Client: The target is a CooT family nickel-binding protein from a Candidatus Bathyarchaeota archaeon.

Target sequence: MCLLKVYVEEDAGRRLVARDIVFISKEGESIKLKGIEFEEKTLMNVDVFSIDALNSVLILKKRNES

Starting minibinder: SEEEERMARILRLVSIIDALMILNGIDEEKEEEKLFEKVLRTRKKEAIRRFIRFLRRIEEKFEDPEAKELVRELISLLEEML

Folding the sequences together gives this model.
């Protein structure tokens, strides 16, 4: 059982941007990620696109109209 | 150990439920983080009970039965720590 992996969906495919994430929050147009051993990582101009609970995969997608 | 496996399942479910809350417009993740951090930091039964009460309220806000079931699974794991 793995902790959450986080990808950003891009035109060329998905890019892994974080792993072992325990906490996710949305602050305005950004997504804040927090791991169990690491400090937080903030991704700008993205939104939550989908979650695959079976495989513990979160997909983020860039916001339109930047 | 059994306790380590339970904690790993709890951590996994919290992250998934966070994502589901955001997807469903349930704007409660900051309160959830505060309560969960207190559980992780202290492991005290009072902190766990407060987090469970919060999770029961979140469960009611979800419309999707699968999301509700994930919240119930998390509550069940936390209740094993009481």
């Amino acid at each position: 059982m793995c902790l959450l992996k986080v990808y950003v969906e891009e035109d060329a495919g998905r890019r892994l941007v974080a792993r072992d994430i325990v906490f996710i929050s949305k602050e305005g147009e950004s997504i804040k990620l927090k791991g169990i051993e690491f400090e937080e990582k903030t991704l700008m101009n993205v939104d939550v696109f989908s979650i695959d609970a079976l495989n513990s995969v979160l997909i983020l997608k860039k916001r339109n109209e930047s | 150990s059994e306790e380590e496996e339970r904690m790993a399942r709890i951590l996994r479910l919290v992250s998934i439920i966070d994502a589901l809350m955001i997807l469903n417009g349930i704007d409660e993740e900051k309160e959830e983080e505060k309560l969960f951090e207190k559980v992780l930091r202290t492991r005290k039964k009072e902190a766990i009970r407060r987090f469970i009460r919060f999770l029961r309220r979140i469960e009611e806000k979800f419309e999707d039965p699968e999301a509700k079931e994930l919240v119930r699974e998390l509550i069940s794991l936390l209740e094993e720590m009481l």

Consultant: Every structure and outcome here comes from computer prediction, not from measurement.

Client: What happens with L23F, E29L and E33D? Binder Leu23 touches target Val48, Ser50 and Ile51, Glu29 hydrogen-bonds to the target's Lys26 backbone, and Glu33 forms a salt bridge with target Lys34.

Consultant: Predicted binding is about the same, so the starting design stays. The new phenylalanine still meets target Val48 and Ile51. Leu29 loses the hydrogen bond, while Asp33, still acidic, preserves the salt bridge.

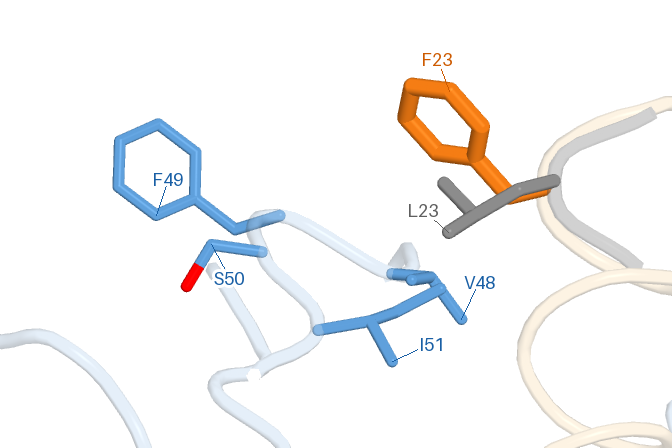
L23F near target Val48, Ser50 and Ile51, with the old side chain gray, the new one orange and target residues blue. Only one of the repeated predictions is pictured each time, with dashes for its possible hydrogen bonds; the text follows the consensus of the predictions, so the two can differ.

Client: And V14S, D18E and E33M? Val14 grazes target Val22, Asp18 hydrogen-bonds to the target's Ile24 backbone, and Glu33 pairs with target Lys34.

Consultant: This variant scores far below the start, with no reliable binding pose. Methionine cannot form a salt bridge, which may matter, but the three swaps cannot be separated here.

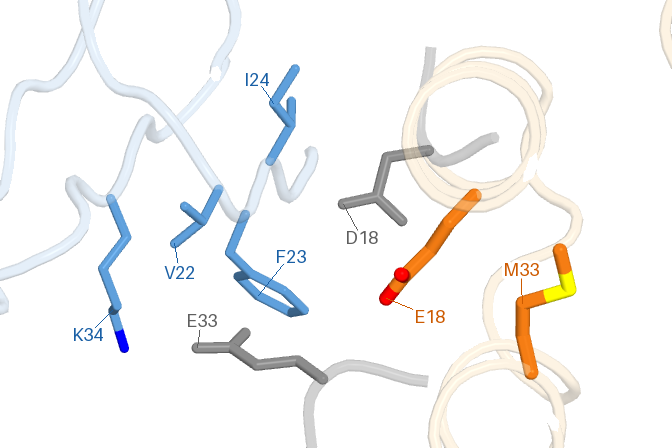
D18E and E33M beside target Val22, Phe23, Ile24 and Lys34.

Client: What about L11E alone? Leu11, on the binder's first helix, rests against target Val22.

Consultant: Predicted affinity decreases sharply, and the binder has no dependable placement. A charged carboxylate is probably costly to bury against the hydrophobic valine.

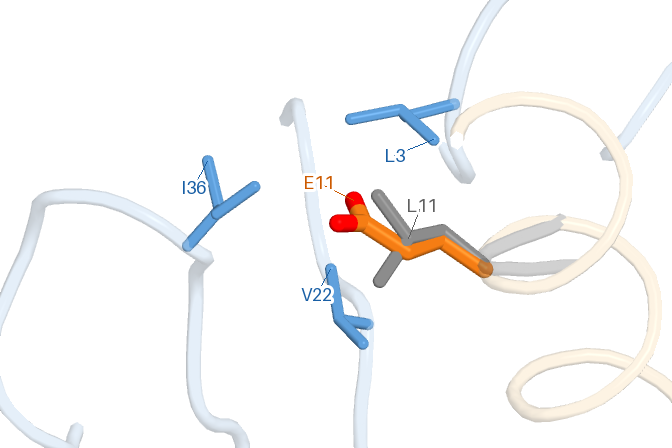
L11E overlaid on the earlier design's pose, near target Leu3, Val22 and Ile36.

Client: Take L11M, D18M and K30I. Leu11 contacts target Val22, Asp18 bonds to the target's Ile24 backbone, and Lys30 touches target Glu27.

Consultant: Predicted binding is much weaker. Met11 reaches target Val22 and Ile36, but Ile30 finds no steady partner, and Met18 lies against target Phe23 without the hydrogen bond. Leaving a backbone group unpaired could account for the drop.

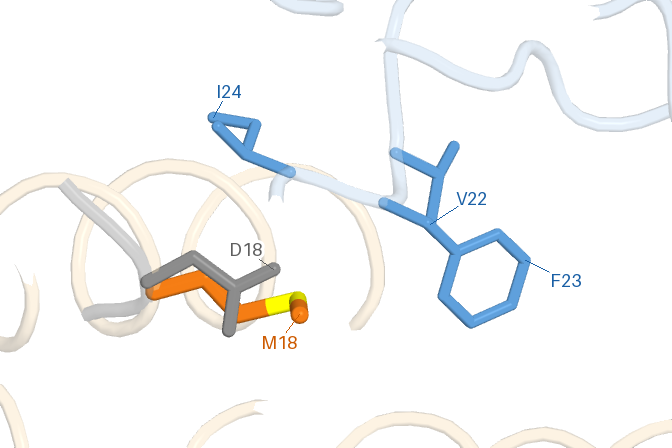
D18M next to target Val22, Phe23 and Ile24.

Client: Suppose L11M comes with A8R and L23Y. Ala8 just brushes target Leu3, Leu11 meets target Val22, and Leu23 covers target Val48, Ser50 and Ile51.

Consultant: That scores above the start, and all three swaps carry forward in the best design so far. Met11 adds target Ile36, Tyr23 lies on target Val48 and Ile51, and Arg8 hardly engages. Broader hydrophobic packing may help, though no swap can take individual credit.

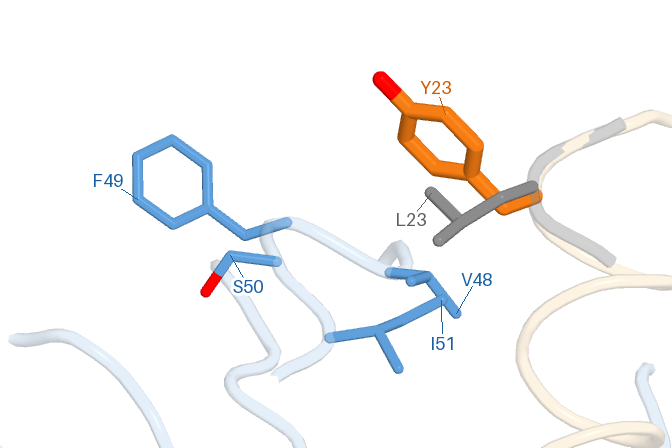
L23Y alongside target Val48, Phe49, Ser50 and Ile51.

Client: How do R8G, V14T and I22R fare? Arg8 skims target Met1 and Leu3, Val14 touches target Phe23, and Ile22 nestles among target Ile24, Ser25, Lys26 and Val48.

Consultant: They score far below the best design so far and yield no trustworthy pose. Arginine may be too long and charged for that niche, and glycine could loosen the helix.

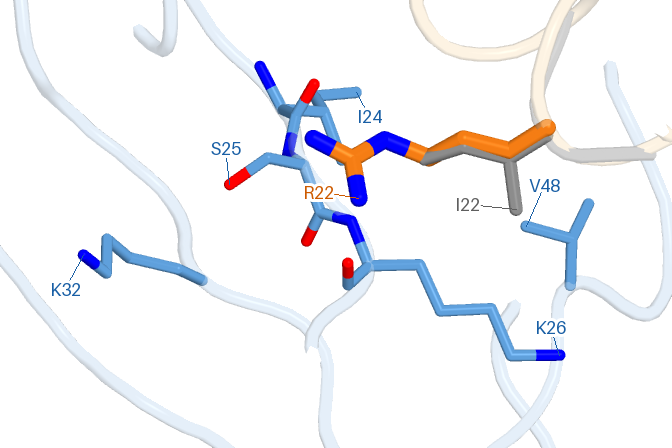
I22R superimposed on the earlier design's pose, near target Ile24, Ser25, Lys26 and Val48.

Client: Then D18H, I22V and F36L? Asp18 bonds to the target's Ile24 backbone, Ile22 fills the neighboring niche, and Phe36 leans on target Phe23.

Consultant: Predicted affinity decreases greatly, and the pose is uncertain. The variant removes a carboxylate and shrinks two hydrophobic side chains, so several losses may combine.

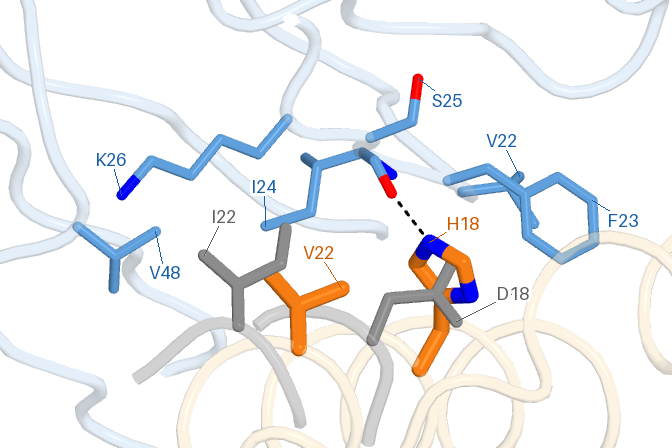
D18H and I22V with target Val22 through Lys26 and Val48.

Client: What does E33M do by itself? Glu33, on the binder's second helix, lies against target Phe23 and pairs with target Lys34.

Consultant: It leaves predicted binding far weaker, with no convincing pose. Since aspartate was tolerated, the negative charge seems more important than side-chain length. This swap alone might explain the earlier V14S, D18E and E33M result.

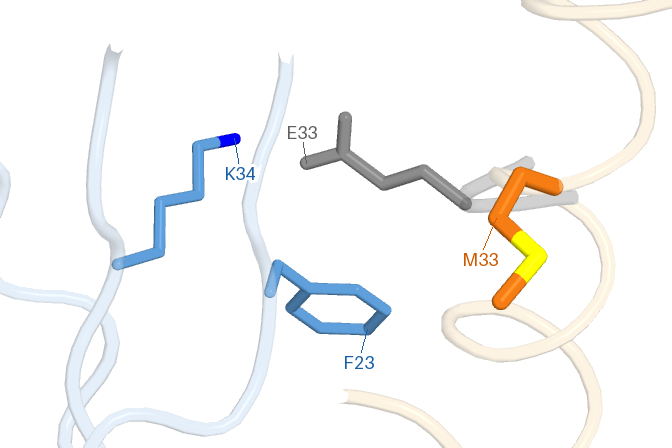
E33M placed on the earlier design's pose, beside target Phe23 and Lys34.

Client: And A19M? Ala19 sits against target Ile51 and Leu58.

Consultant: The variant scores well below the best design so far. Met19 also reaches target Leu4, Ile24 and Ala53, but binder Arg12 loses its hydrogen bond to the target's Ala53 backbone, and Met11 leaves target Val22. The extra bulk probably displaces the helix.

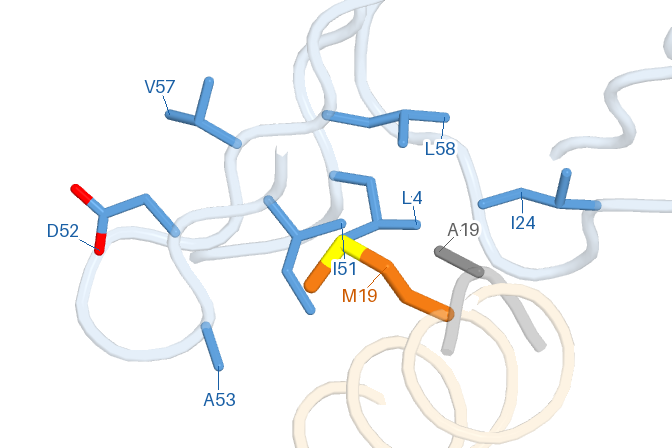
A19M among target Leu4, Ile24, Ile51, Ala53 and Leu58.

Client: Next is E29M. Glu29 touches target Ser25 and hydrogen-bonds to the target's Lys26 backbone.

Consultant: Predicted affinity increases, so Met29 joins the best design so far. It keeps the Ser25 contact without the hydrogen bond, and binder Asp18 now touches target Phe23, while a few other contacts disappear. These changes don't clearly explain the gain.

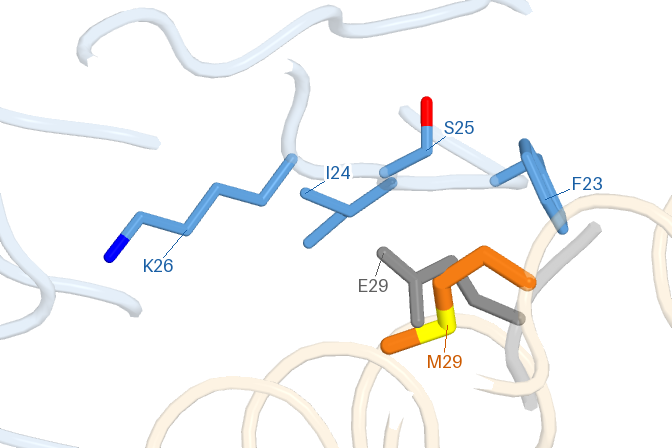
E29M near target Phe23, Ile24, Ser25 and Lys26.

Client: What of S15A, L20V and F36Y? Ser15 faces target Leu4 and Val22, Leu20 touches target Ile51, and Phe36 now only grazes target Val22 and Phe23.

Consultant: Predicted binding is stronger, and all three are kept. Ala15 adds target Ile21, Val20 retains target Ile51, and Tyr36 packs against target Phe23 while hydrogen-bonding to the target's Val22 backbone. Either alanine's fit in a hydrophobic patch or tyrosine's hydroxyl could be responsible.

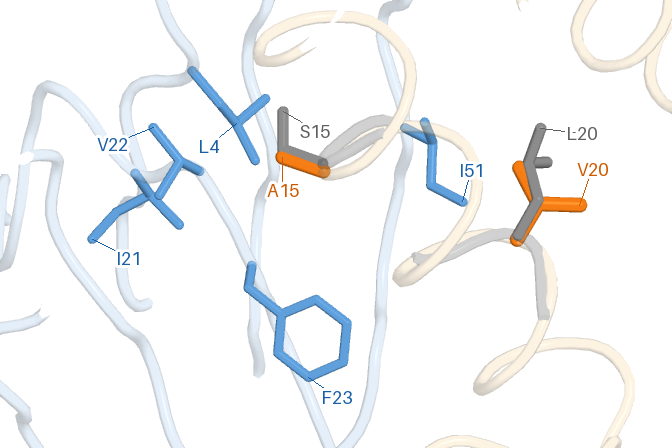
S15A and L20V with target Leu4, Ile21, Val22, Phe23 and Ile51.

Client: Consider Y23F, M29I and E32T. Tyr23 rests on target Val48, Met29 on target Phe23 and Ser25, and Glu32 on target Phe23.

Consultant: Predicted affinity is essentially unchanged, so none is adopted. Each replacement keeps the same partners, suggesting some freedom at these positions and little need for Tyr23's hydroxyl.

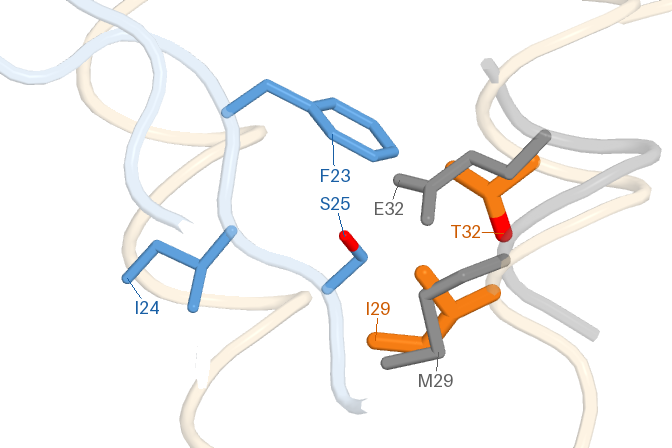
M29I and E32T beside target Phe23, Ile24 and Ser25.

Client: What if Y23F accompanies D18E and E33R? Tyr23 meets target Val48, Asp18 bonds to the target's Ile24 backbone, and Glu33 pairs with target Lys34.

Consultant: That scores below the best design so far. The first two swaps preserve their contacts. Arg33 trades target Lys34 for a salt bridge with target Glu27 and a hydrogen bond to target Ser25, while binder Met29 and Glu32 leave target Phe23. The new pairing may be an incomplete substitute.

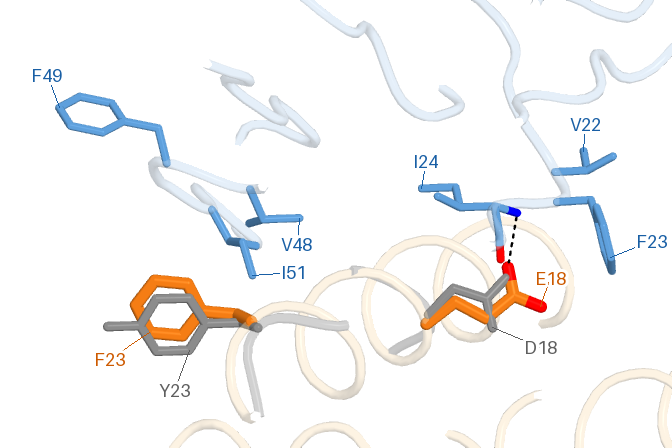
D18E and Y23F near target Phe23, Ile24, Val48 and Ile51.

Client: How about D18V, E33V and L40F? Asp18 and Glu33 make their polar links to target Ile24 and Lys34, and Leu40 touches target Phe38.

Consultant: Here predicted binding is much weaker. The valines still touch target Ile24 and Phe23, but the hydrogen bond and salt bridge are gone, and Phe40 has no stable contact. Hydrophobic packing apparently cannot replace those links.

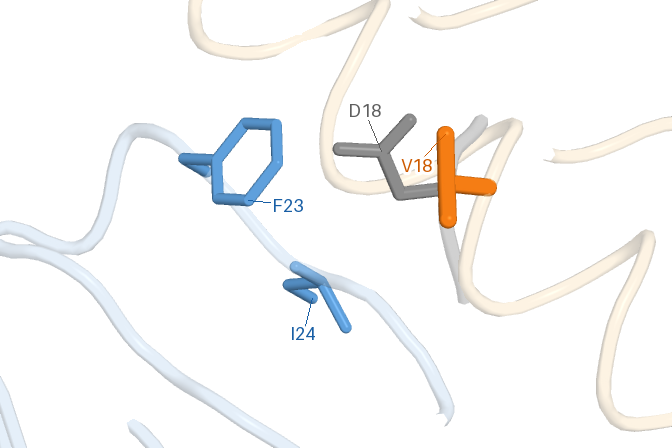
D18V against target Phe23 and Ile24.

Client: And R9Y, A15L and E37R? Arg9 touches target Met1, Ala15 fits against target Leu4, Ile21 and Val22, and Glu37 pairs with target Lys34.

Consultant: Predicted affinity decreases steeply. Tyr9 loses contact, Leu15 exchanges target Ile21 for Phe23, and Arg37 bonds to the target's backbone at Gly35 and Ile36 instead of Lys34. Binder Arg12 also loses its bond to target Ser56. Crowding by leucine and the reversed charge are both plausible causes.

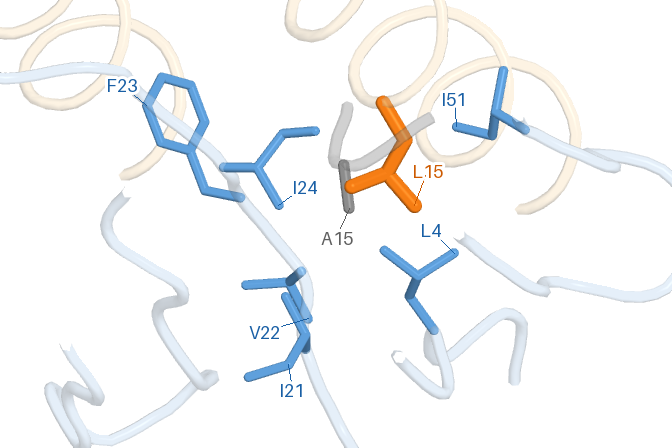
A15L among target Leu4, Ile21, Val22 and Phe23.

Client: What does V14T do alone? Val14 only brushes target Val22 and Phe23.

Consultant: The variant scores about level with the best design so far and isn't kept. Threonine has a similar shape and equally faint contacts. The earlier drop with V14T therefore probably came from R8G or I22R.

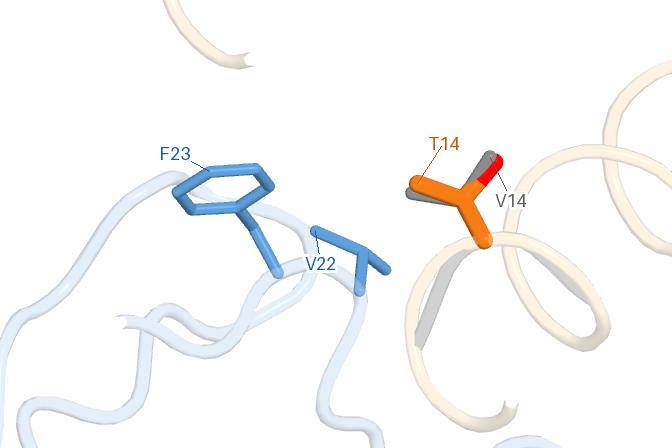
V14T beside target Val22 and Phe23.

Client: And A19L, where the alanine meets target Ile51 and Leu58?

Consultant: Predicted binding is far weaker. Leu19 adds target Ile24, but binder Ala15, Ile16 and Val20 lose target Ile21, Ala53 and Ile51, respectively. As with methionine, a larger side chain seems to wedge the helix out of place.

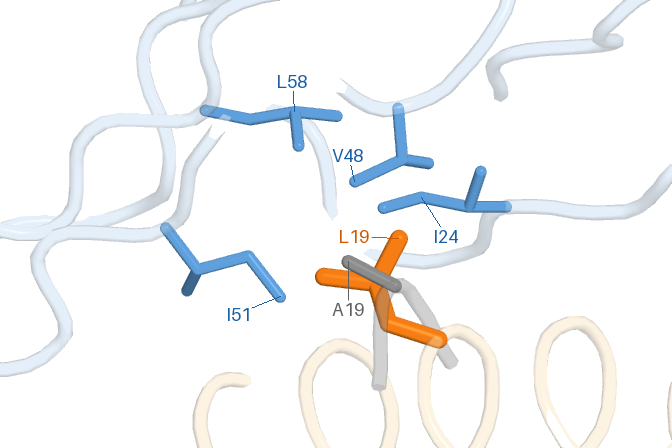
A19L near target Ile24, Val48, Ile51 and Leu58.

Client: What about E28L? Glu28 lies in a binder loop, with no consistent target contact.

Consultant: Predicted affinity stays about the same, and the swap is not retained. Leucine makes no lasting contact either, probably because the position lies outside the interface.

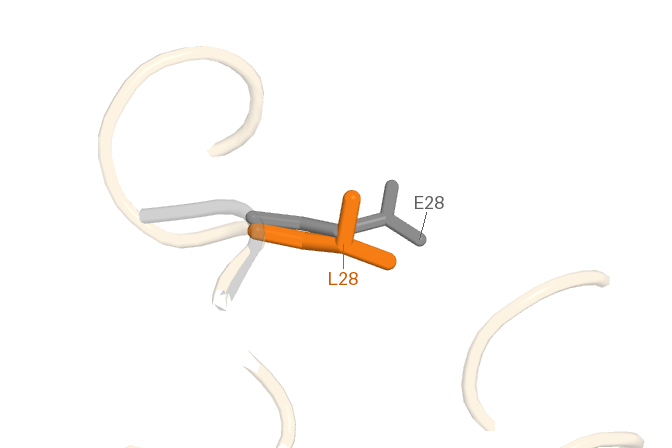
E28L, with no target residue near enough to be drawn.

Client: Which design is best overall?

Consultant: The one carrying A8R, L11M, S15A, L20V, L23Y, E29M and F36Y. Its predicted binding is far stronger than the start's, with a confidently modelled interface.

Final sequence: SEEEERMRRIMRLVAIIDAVMIYNGIDEMKEEEKLYEKVLRTRKKEAIRRFIRFLRRIEEKFEDPEAKELVRELISLLEEML

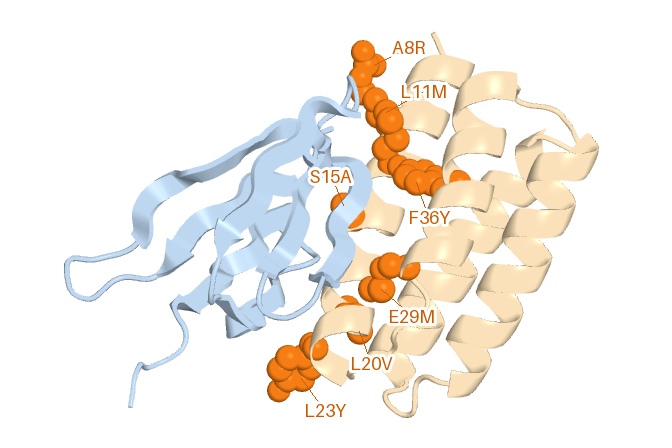
The final complex, with the target pale blue, the binder pale orange and side chains that differ from the start as orange spheres.

Client: So what does this target want from a binder?

Consultant: The predictions favor a first helix lying close against the target's strands. It needs a hydrophobic residue at binder position 11 against target Val22 and a small one at 19 against target Ile51 and Leu58. Ala15 and Ile22 also appear to suit, though they were only changed in combinations. Arg12 hydrogen-bonds to target Ala53 and Ser56, and Asp18 to the target's Ile24 backbone.

On the second helix, they favor an acidic residue at 33 for target Lys34, supported by Glu37, and methionine over glutamate at 29. Tyr36 supplies both packing on target Phe23 and a backbone hydrogen bond. Positions 14, 23, 28 and 32 appear more forgiving.

The predictions argue against an acid at 11, bulk at 19, and replacing the carboxylate at 33, or probably 18, with a hydrophobic group. Extra contacts are unlikely to help when they disturb the fit of their neighbors.